Editing a minibinder against RidA

The surface this binder covers on bacterial enamine deaminase RidA consists of the target's long N-terminal stretch and nearby loops and helices. The binder, 94 residues long, lays its strands along that stretch. All structures and effects of edits here are inferred by computation, not measured.

Target sequence: MTKTAETARIEPGTGAAPAAPPSLLQALQPEGWPQPRGYANGMAGRGRMALTGGQIGWTPEGKFSDVFVEQVRQTLENVVAVVRAAGGGPEHIARLTWYVTDMEAYRNCLKDLGPAYRSVMGRNFPAMAVVQVLSLVEPEAMVEIEGTAILPE

Starting binder: MVVPIVKAKLLSREVLEKDGERYAINKFLLRDSEGRELELTLEVNLYWYPDLAEDIVNGDVDVYADYEGDKAKIYLVDAKTNYSFAQVVVRLKD

Computed backbone of the complex, before any changes:
Amino acid sequence: MTKTAETARIEPGTGAAPAAPPSLLQALQPEGWPQPRGYANGMAGRGRMALTGGQIGWTPEGKFSDVFVEQVRQTLENVVAVVRAAGGGPEHIARLTWYVTDMEAYRNCLKDLGPAYRSVMGRNFPAMAVVQVLSLVEPEAMVEIEGTAILPE
Amino acid sequence: MVVPIVKAKLLSREVLEKDGERYAINKFLLRDSEGRELELTLEVNLYWYPDLAEDIVNGDVDVYADYEGDKAKIYLVDAKTNYSFAQVVVRLKD
């Protein structure tokens, strides 16, 4: 006998009930809150912590793109590379904090930002904050991101 | 009790735009390992999940169901990492 379910919406951060099958991380969503878009309101997990320092959008050779979205993509790759050095991957990242020097650049590139984000982070949308700062240590840096991951013991 | 979906068939897809964003309305026929069938419609934001329907049908995304009374909890899981990236609760209709 076939049952029919009501329509369900899939957005990043859609995690209201305990994870099953198991996952190290569980997205947190207070009951009745609007669905977040492109992030989770929180993450909970148990395991070994791996914290990155702040990463900026240079290549391993120290070269910066002058395109904001490309700096974001490279910065995310650098965060994931540090997490990989601990044996993890983007699925283990519980939190990202973004520091940008130009919030209007961030707001004006949102349609291009999604594909760049997905190329590095895939389907993983951790808890996030994005804030503007006056400057970053490297003058060519447009963005800095730090991450916290939870890995298997 | 959580059971795996062993067969997923895409019955229909409609792409639409809402508030400047593109969505797909994907209707699936799902069959779990215990032989129960569920028609499930997923409205998916294509900006974030452009390939979700194809990934479900081809097995790059595993689907699990947990039936409780008039509800089912549906879990979407990346098949390579076994990471549950989305979970929804839906009400079942007669």

Each candidate edits the baseline, the best binder so far, and is compared with it.

1. Would W48I and V77K leave the binder binding any differently from the baseline? Yes, more weakly, by prediction. In the baseline, loop residue W48 lies against target P12, R37, G38 and F125, and strand residue V77 against target P21. The candidate cannot be placed reliably, so either the smaller side chain or the new charge could be responsible.

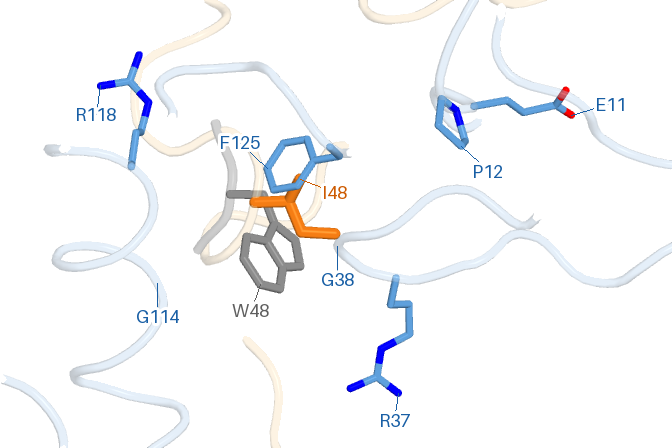
W48I near target P12, R37, G38 and F125, with the old side chain gray, the new one orange and target residues blue. In every panel, a dashed line is a polar contact in that particular model; the discussion ignores those that don't recur across predictions.

2. Are E43Y, Y49M and V77E likely to hurt the interaction? No, it probably stays the same in the model, and the baseline stands. The edits remove E43's charge pairing with target R9, take away Y49's ring beside target I10, R123 and F125, and put an acid where V77 meets target P21. The new pose is uncertain, and the contacts do not explain the tie.

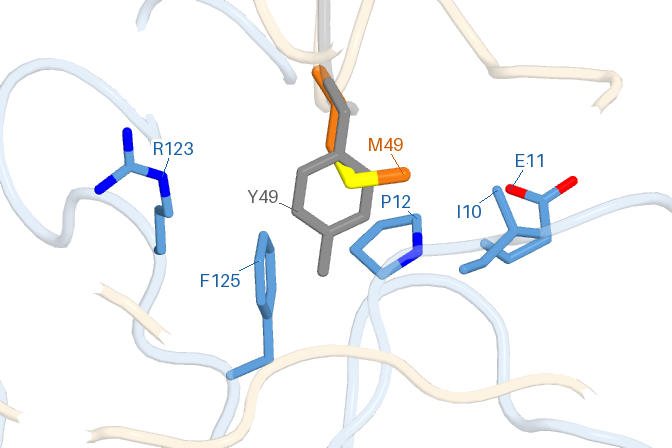
Y49M with target I10, E11, P12, R123 and F125.

3. If the baseline acquires Y64E and Y83W, which way would predicted binding move? Downward, most likely. Both tyrosines sit on strands, Y64 against target P21 and Y83 against target E91. An acid may suit proline poorly, or tryptophan may be too bulky, but no dependable pose emerges to separate these ideas.

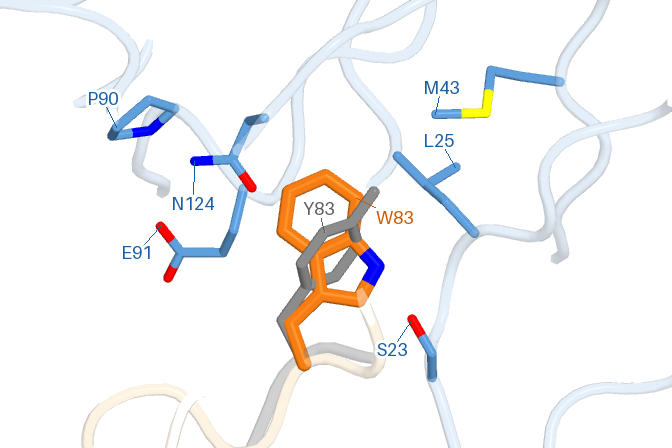
Y83W, laid onto the earlier design's pose, near target L25, M43 and E91.

4. Would E21K strengthen the binder's grip? No, it is predicted to weaken it. Strand residue E21 forms a salt bridge with target R37. Lysine presumably turns that attraction into repulsion, although its placement is unresolved.

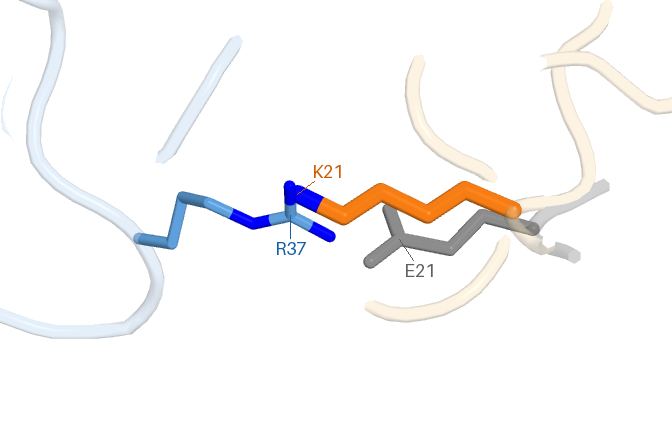
E21K, laid onto the earlier design's pose, with target R37.

5. In the model, does F85E tighten or loosen the complex? It loosens it. F85, on a binder strand, rests against target R123. An acid might seem a natural partner for arginine, but the result suggests that the ring's broad face serves better. The candidate has no trustworthy pose.

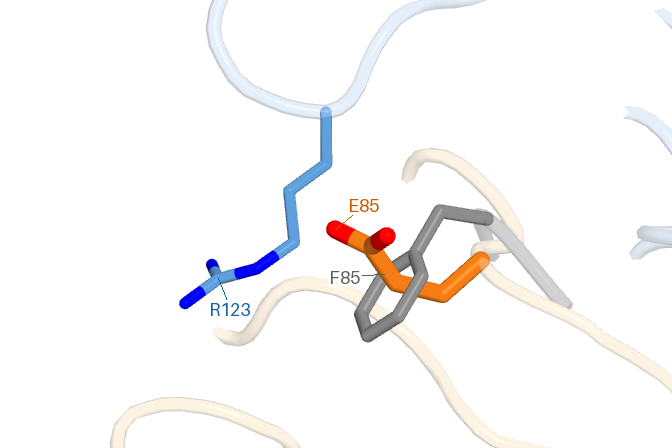
F85E beside target R123.

6. Would W48F leave the binder binding any differently? Yes, more strongly, by prediction, and this becomes the baseline. Phenylalanine keeps tryptophan's contacts with target P12, R37, G38 and F125. Elsewhere, binder V61 reaches target R123 and binder Y83 reaches target L24 and H92, while binder Y23 loses its hydrogen bond to target E11. The smaller ring may let the interface settle more comfortably.

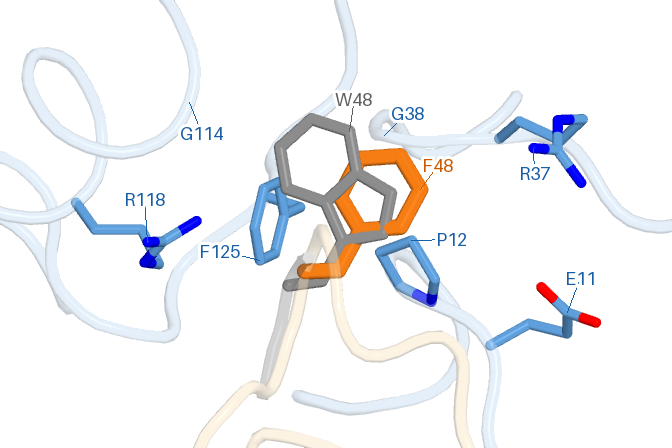
W48F among target P12, R37, G38 and F125.

7. Is F85D likely to hurt the interaction? Yes, the predicted harm is large. In this baseline, F85 leans on target R123 and makes a backbone hydrogen bond with target G15. The aspartate candidate cannot be positioned with confidence, but a second unfavorable acid supports the inference that this site prefers nonpolar bulk.

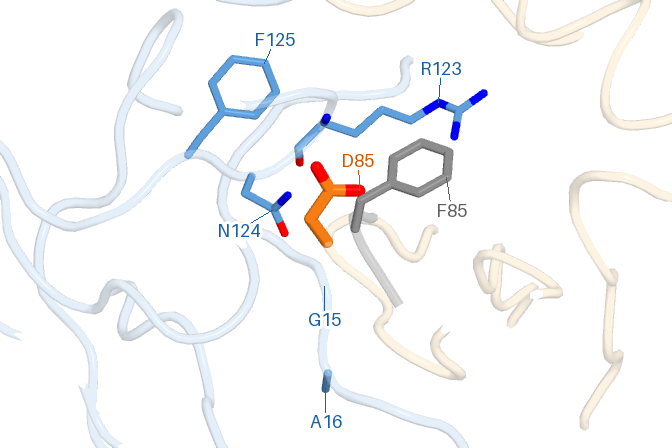
F85D near target G15, R123 and F125.

8. If the baseline acquires Y23D, E37Y and S84N, which way would predicted binding move? Upward, most likely, and all three strand edits are carried forward. Y23 only grazes target R37, whereas D23 forms a salt bridge with target R9. Y37 gives up a hydrogen bond to target T2 but extends backbone pairing from target K3 to M1. S84 makes a backbone bond with target A16; N84 nestles against target G13, G15 and A16 and hydrogen-bonds with T14 and G15. An amide suits such exposed backbone, though no edit can be credited alone.

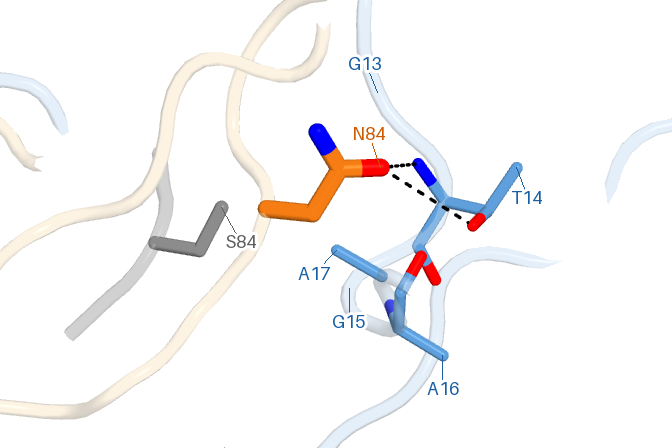
S84N along target G13, T14, G15, A16 and A17.

9. Would Y75D strengthen the grip? No, it is predicted to weaken it greatly. Strand residue Y75 now covers target A17 and P18. A short, charged side chain is probably a poor cover for these nonpolar residues, though the new arrangement is uncertain.

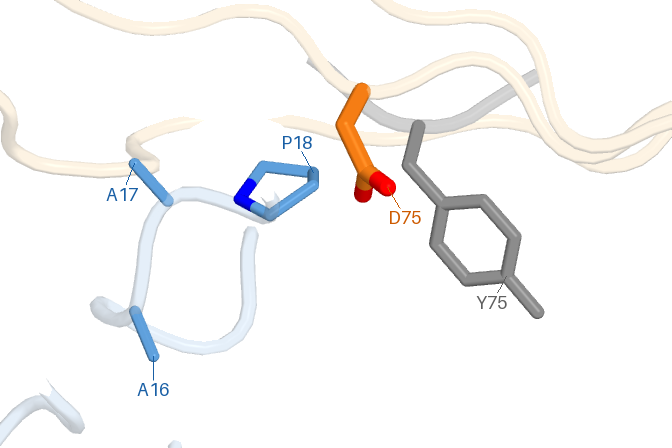
Y75D beside target A16, A17 and P18.

10. In the model, does Y49V tighten or loosen the complex? It loosens it. Loop residue Y49 spans target I10, R123 and F125, while valine just brushes I10. Nearby, binder Y47 loses its hydrogen bonds to the backbone of target L110 and G114. Reach may matter more than the ring itself, since the longer methionine was part of a tie in candidate 2.

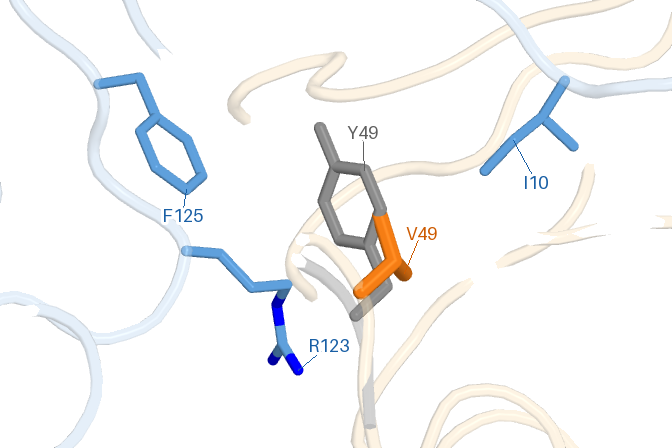
Y49V with target I10, R123 and F125.

11. Would D23E, L52I and Y64F leave the binder binding any differently? No, the prediction is essentially unchanged, so the baseline stays. E23 preserves the salt bridge with target R9, helix residue 52 still only skims target I10, and F64 lies on target A19 and A20 as tyrosine does. These conservative swaps keep their local roles, although binder Y49 slips off target R123 and F125.

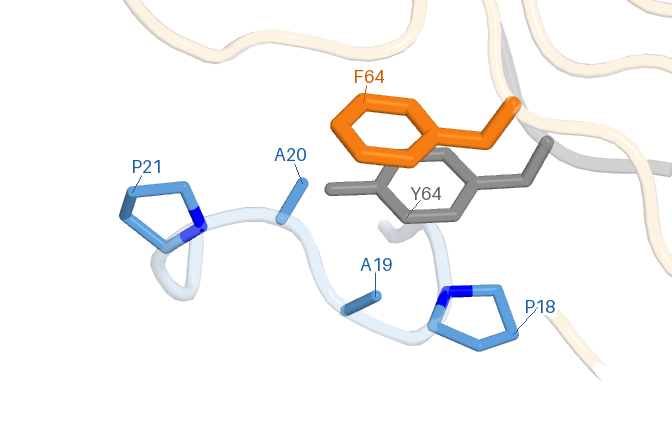
Y64F near target P18, A19, A20 and P21.

12. Is L46R likely to hurt the interaction? Yes, the model suggests it does. Loop residue L46 has only a glancing contact with target R118, and arginine finds no lasting partner. Binder E21 also loses its salt bridge with target R37, and binder Y47 its bond to target L110. Added positive charge near R118 may unsettle the loop.

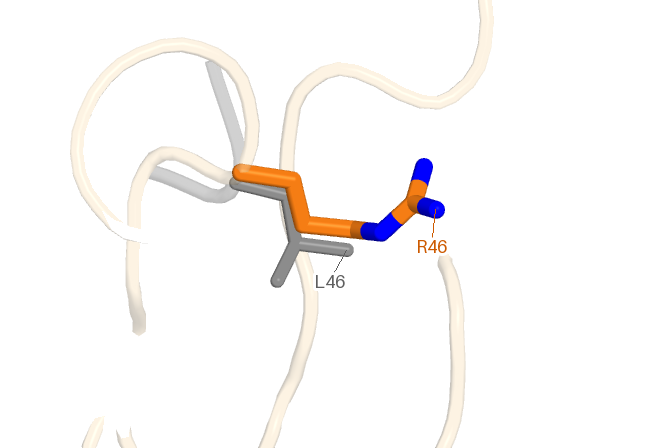
L46R, with no target residue close enough to be drawn.

13. If the baseline acquires F85L and D94R, which way would predicted binding move? Sharply downward. L85 still touches target R123 but lacks F85's backbone bond, now made with target G13. At the binder's C-terminus, R94 abandons D94's salt bridge with target K3. The whole pose shifts: binder E21 releases target R37, and binder D23 switches to it from target R9. Either edit could drive this.

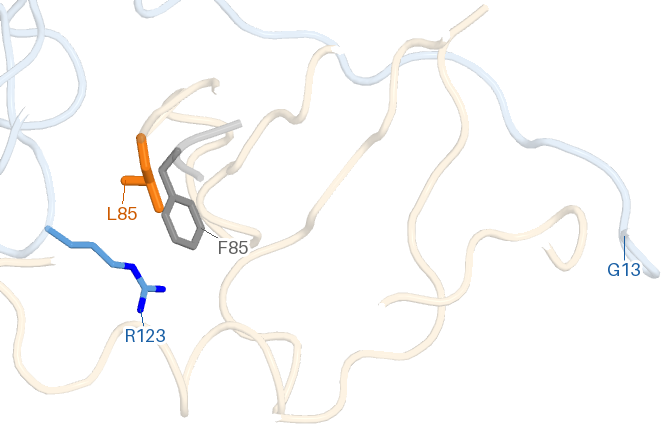
F85L with target G13 and R123.

14. Would Q87R and R91I strengthen the grip? No, the predicted grip is much weaker. Both strand positions keep their backbone bonds, 87 with target E11 and 91 with target E6. However, R87 loses glutamine's contact with target G13, and binder N84 loses its G13 contact and a hydrogen bond to target T14. These modest changes do not fully explain so large a drop.

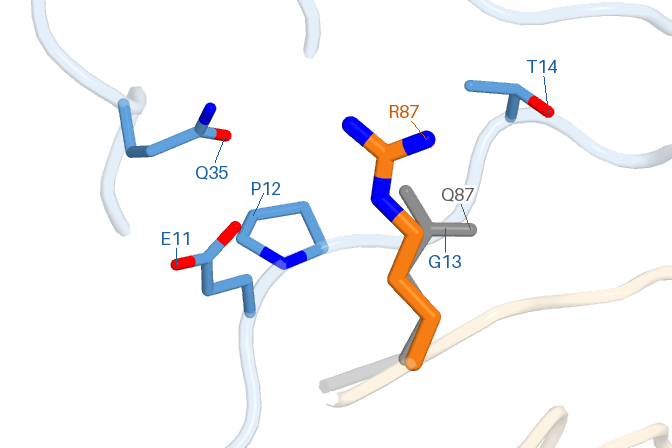
Q87R near target E11, P12, G13 and T14.

15. In the model, do E43K and Q87L tighten or loosen the complex? They loosen it considerably. Lysine puts a like charge where E43 pairs with target R9, and leucine removes Q87's amide beside target G13. Both are plausible causes, and the candidate has no reliable placement.

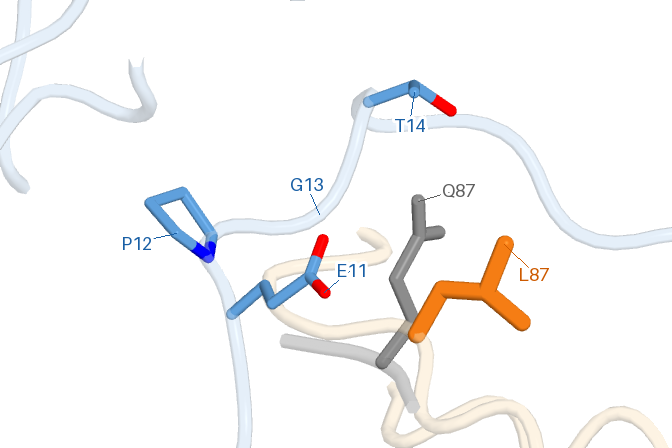
Q87L, laid onto the earlier design's pose, near target E11, P12, G13 and T14.

16. Would E43Y, Q87N and D94E leave the binder binding any differently? Yes, far more weakly, by prediction. Y43 still touches target R9 but loses the salt bridge and the backbone bond with target I10. The shorter N87 no longer reaches target G13, while E94 keeps the pairing with target K3. Binder D23 also lets go of target R9. E43Y appeared in an earlier tie, whereas every candidate editing Q87 falls steeply, which casts suspicion on N87 without isolating it.

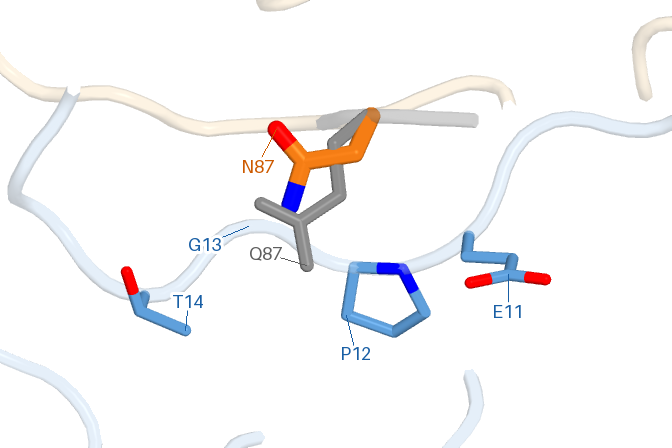
Q87N near target E11, P12, G13 and T14.

17. Are Y47D and N82G likely to hurt the interaction? Yes, severely, according to the model. Loop residue Y47 lies along target L110, K111 and G114 and hydrogen-bonds to the backbone of that helix, a reach aspartate probably cannot match. Glycine removes the side chain that N82 sets against target P21 and may make its strand more flexible. With the pose in doubt, the blame cannot be divided.

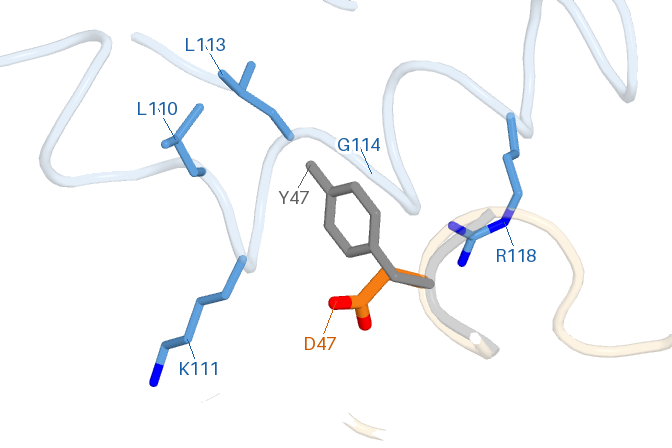
Y47D near target L110, K111, G114 and R118.

18. If the baseline acquires E43I and Y64I, which way would predicted binding move? Upward, most likely, and both edits are kept. I43 forgoes the salt bridge with target R9 but retains backbone bonds with target A8 and I10 and lies against T7, A8 and R9. I64 has only faint target contact where Y64 covers target A19 and A20. Isoleucine favors strands, and binder D23 still pairs with R9, which may explain the gain, though neither edit is tested alone.

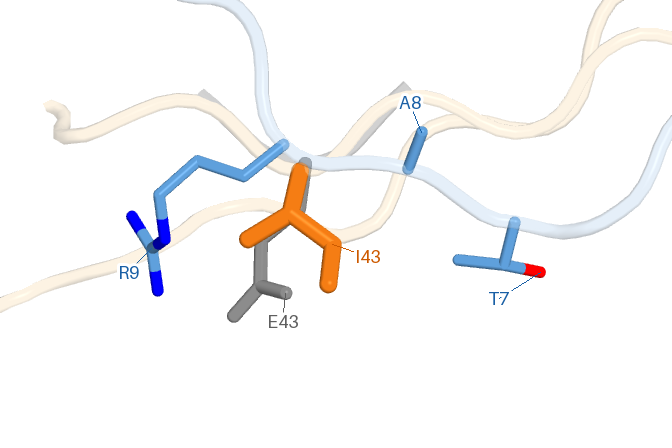
E43I with target T7, A8 and R9.

Candidate 18 is the best overall. It carries Y23D, E37Y, E43I, W48F, Y64I and S84N, has a confidently modelled interface, and is predicted to bind far better than the start.

Final binder: MVVPIVKAKLLSREVLEKDGERDAINKFLLRDSEGRYLELTLIVNLYFYPDLAEDIVNGDVDVIADYEGDKAKIYLVDAKTNYNFAQVVVRLKD

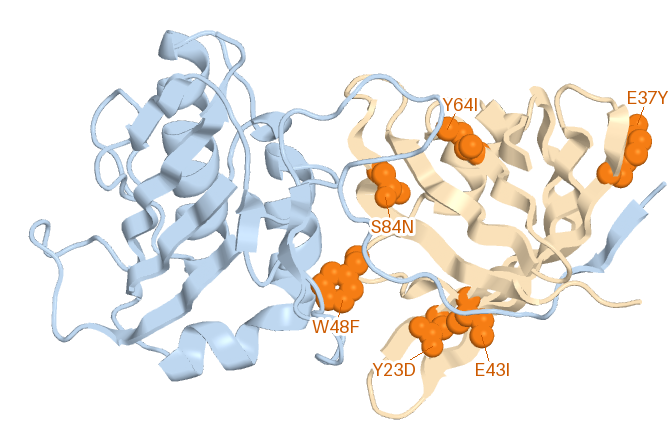
The final complex, with the target pale blue, the binder pale orange and side chains that differ from the start as orange spheres.

The predictions favor a binder that holds the target's N-terminal stretch through backbone pairing on both sides, using binder positions 37 to 43 and 84 to 93, with nonpolar L42, V44 and A86 around target I10. They favor rings at binder positions 48, 49, 75 and 85, with phenylalanine preferred to tryptophan at 48, and an acid at 21 facing target R37. The final design also sets binder D55 and D78 against target R123.

Support from combined edits is less direct, but points to an acid at binder position 23, isoleucine at 43 and 64, tyrosine at 47, asparagine at 84 and glutamine at 87. The predictions argue against positive charge at 21 or 46, and possibly 43, near the target's arginines. They also argue against shrinking 49 to valine or trading the rings at 75 and 85 for acids, even when an arginine lies next door.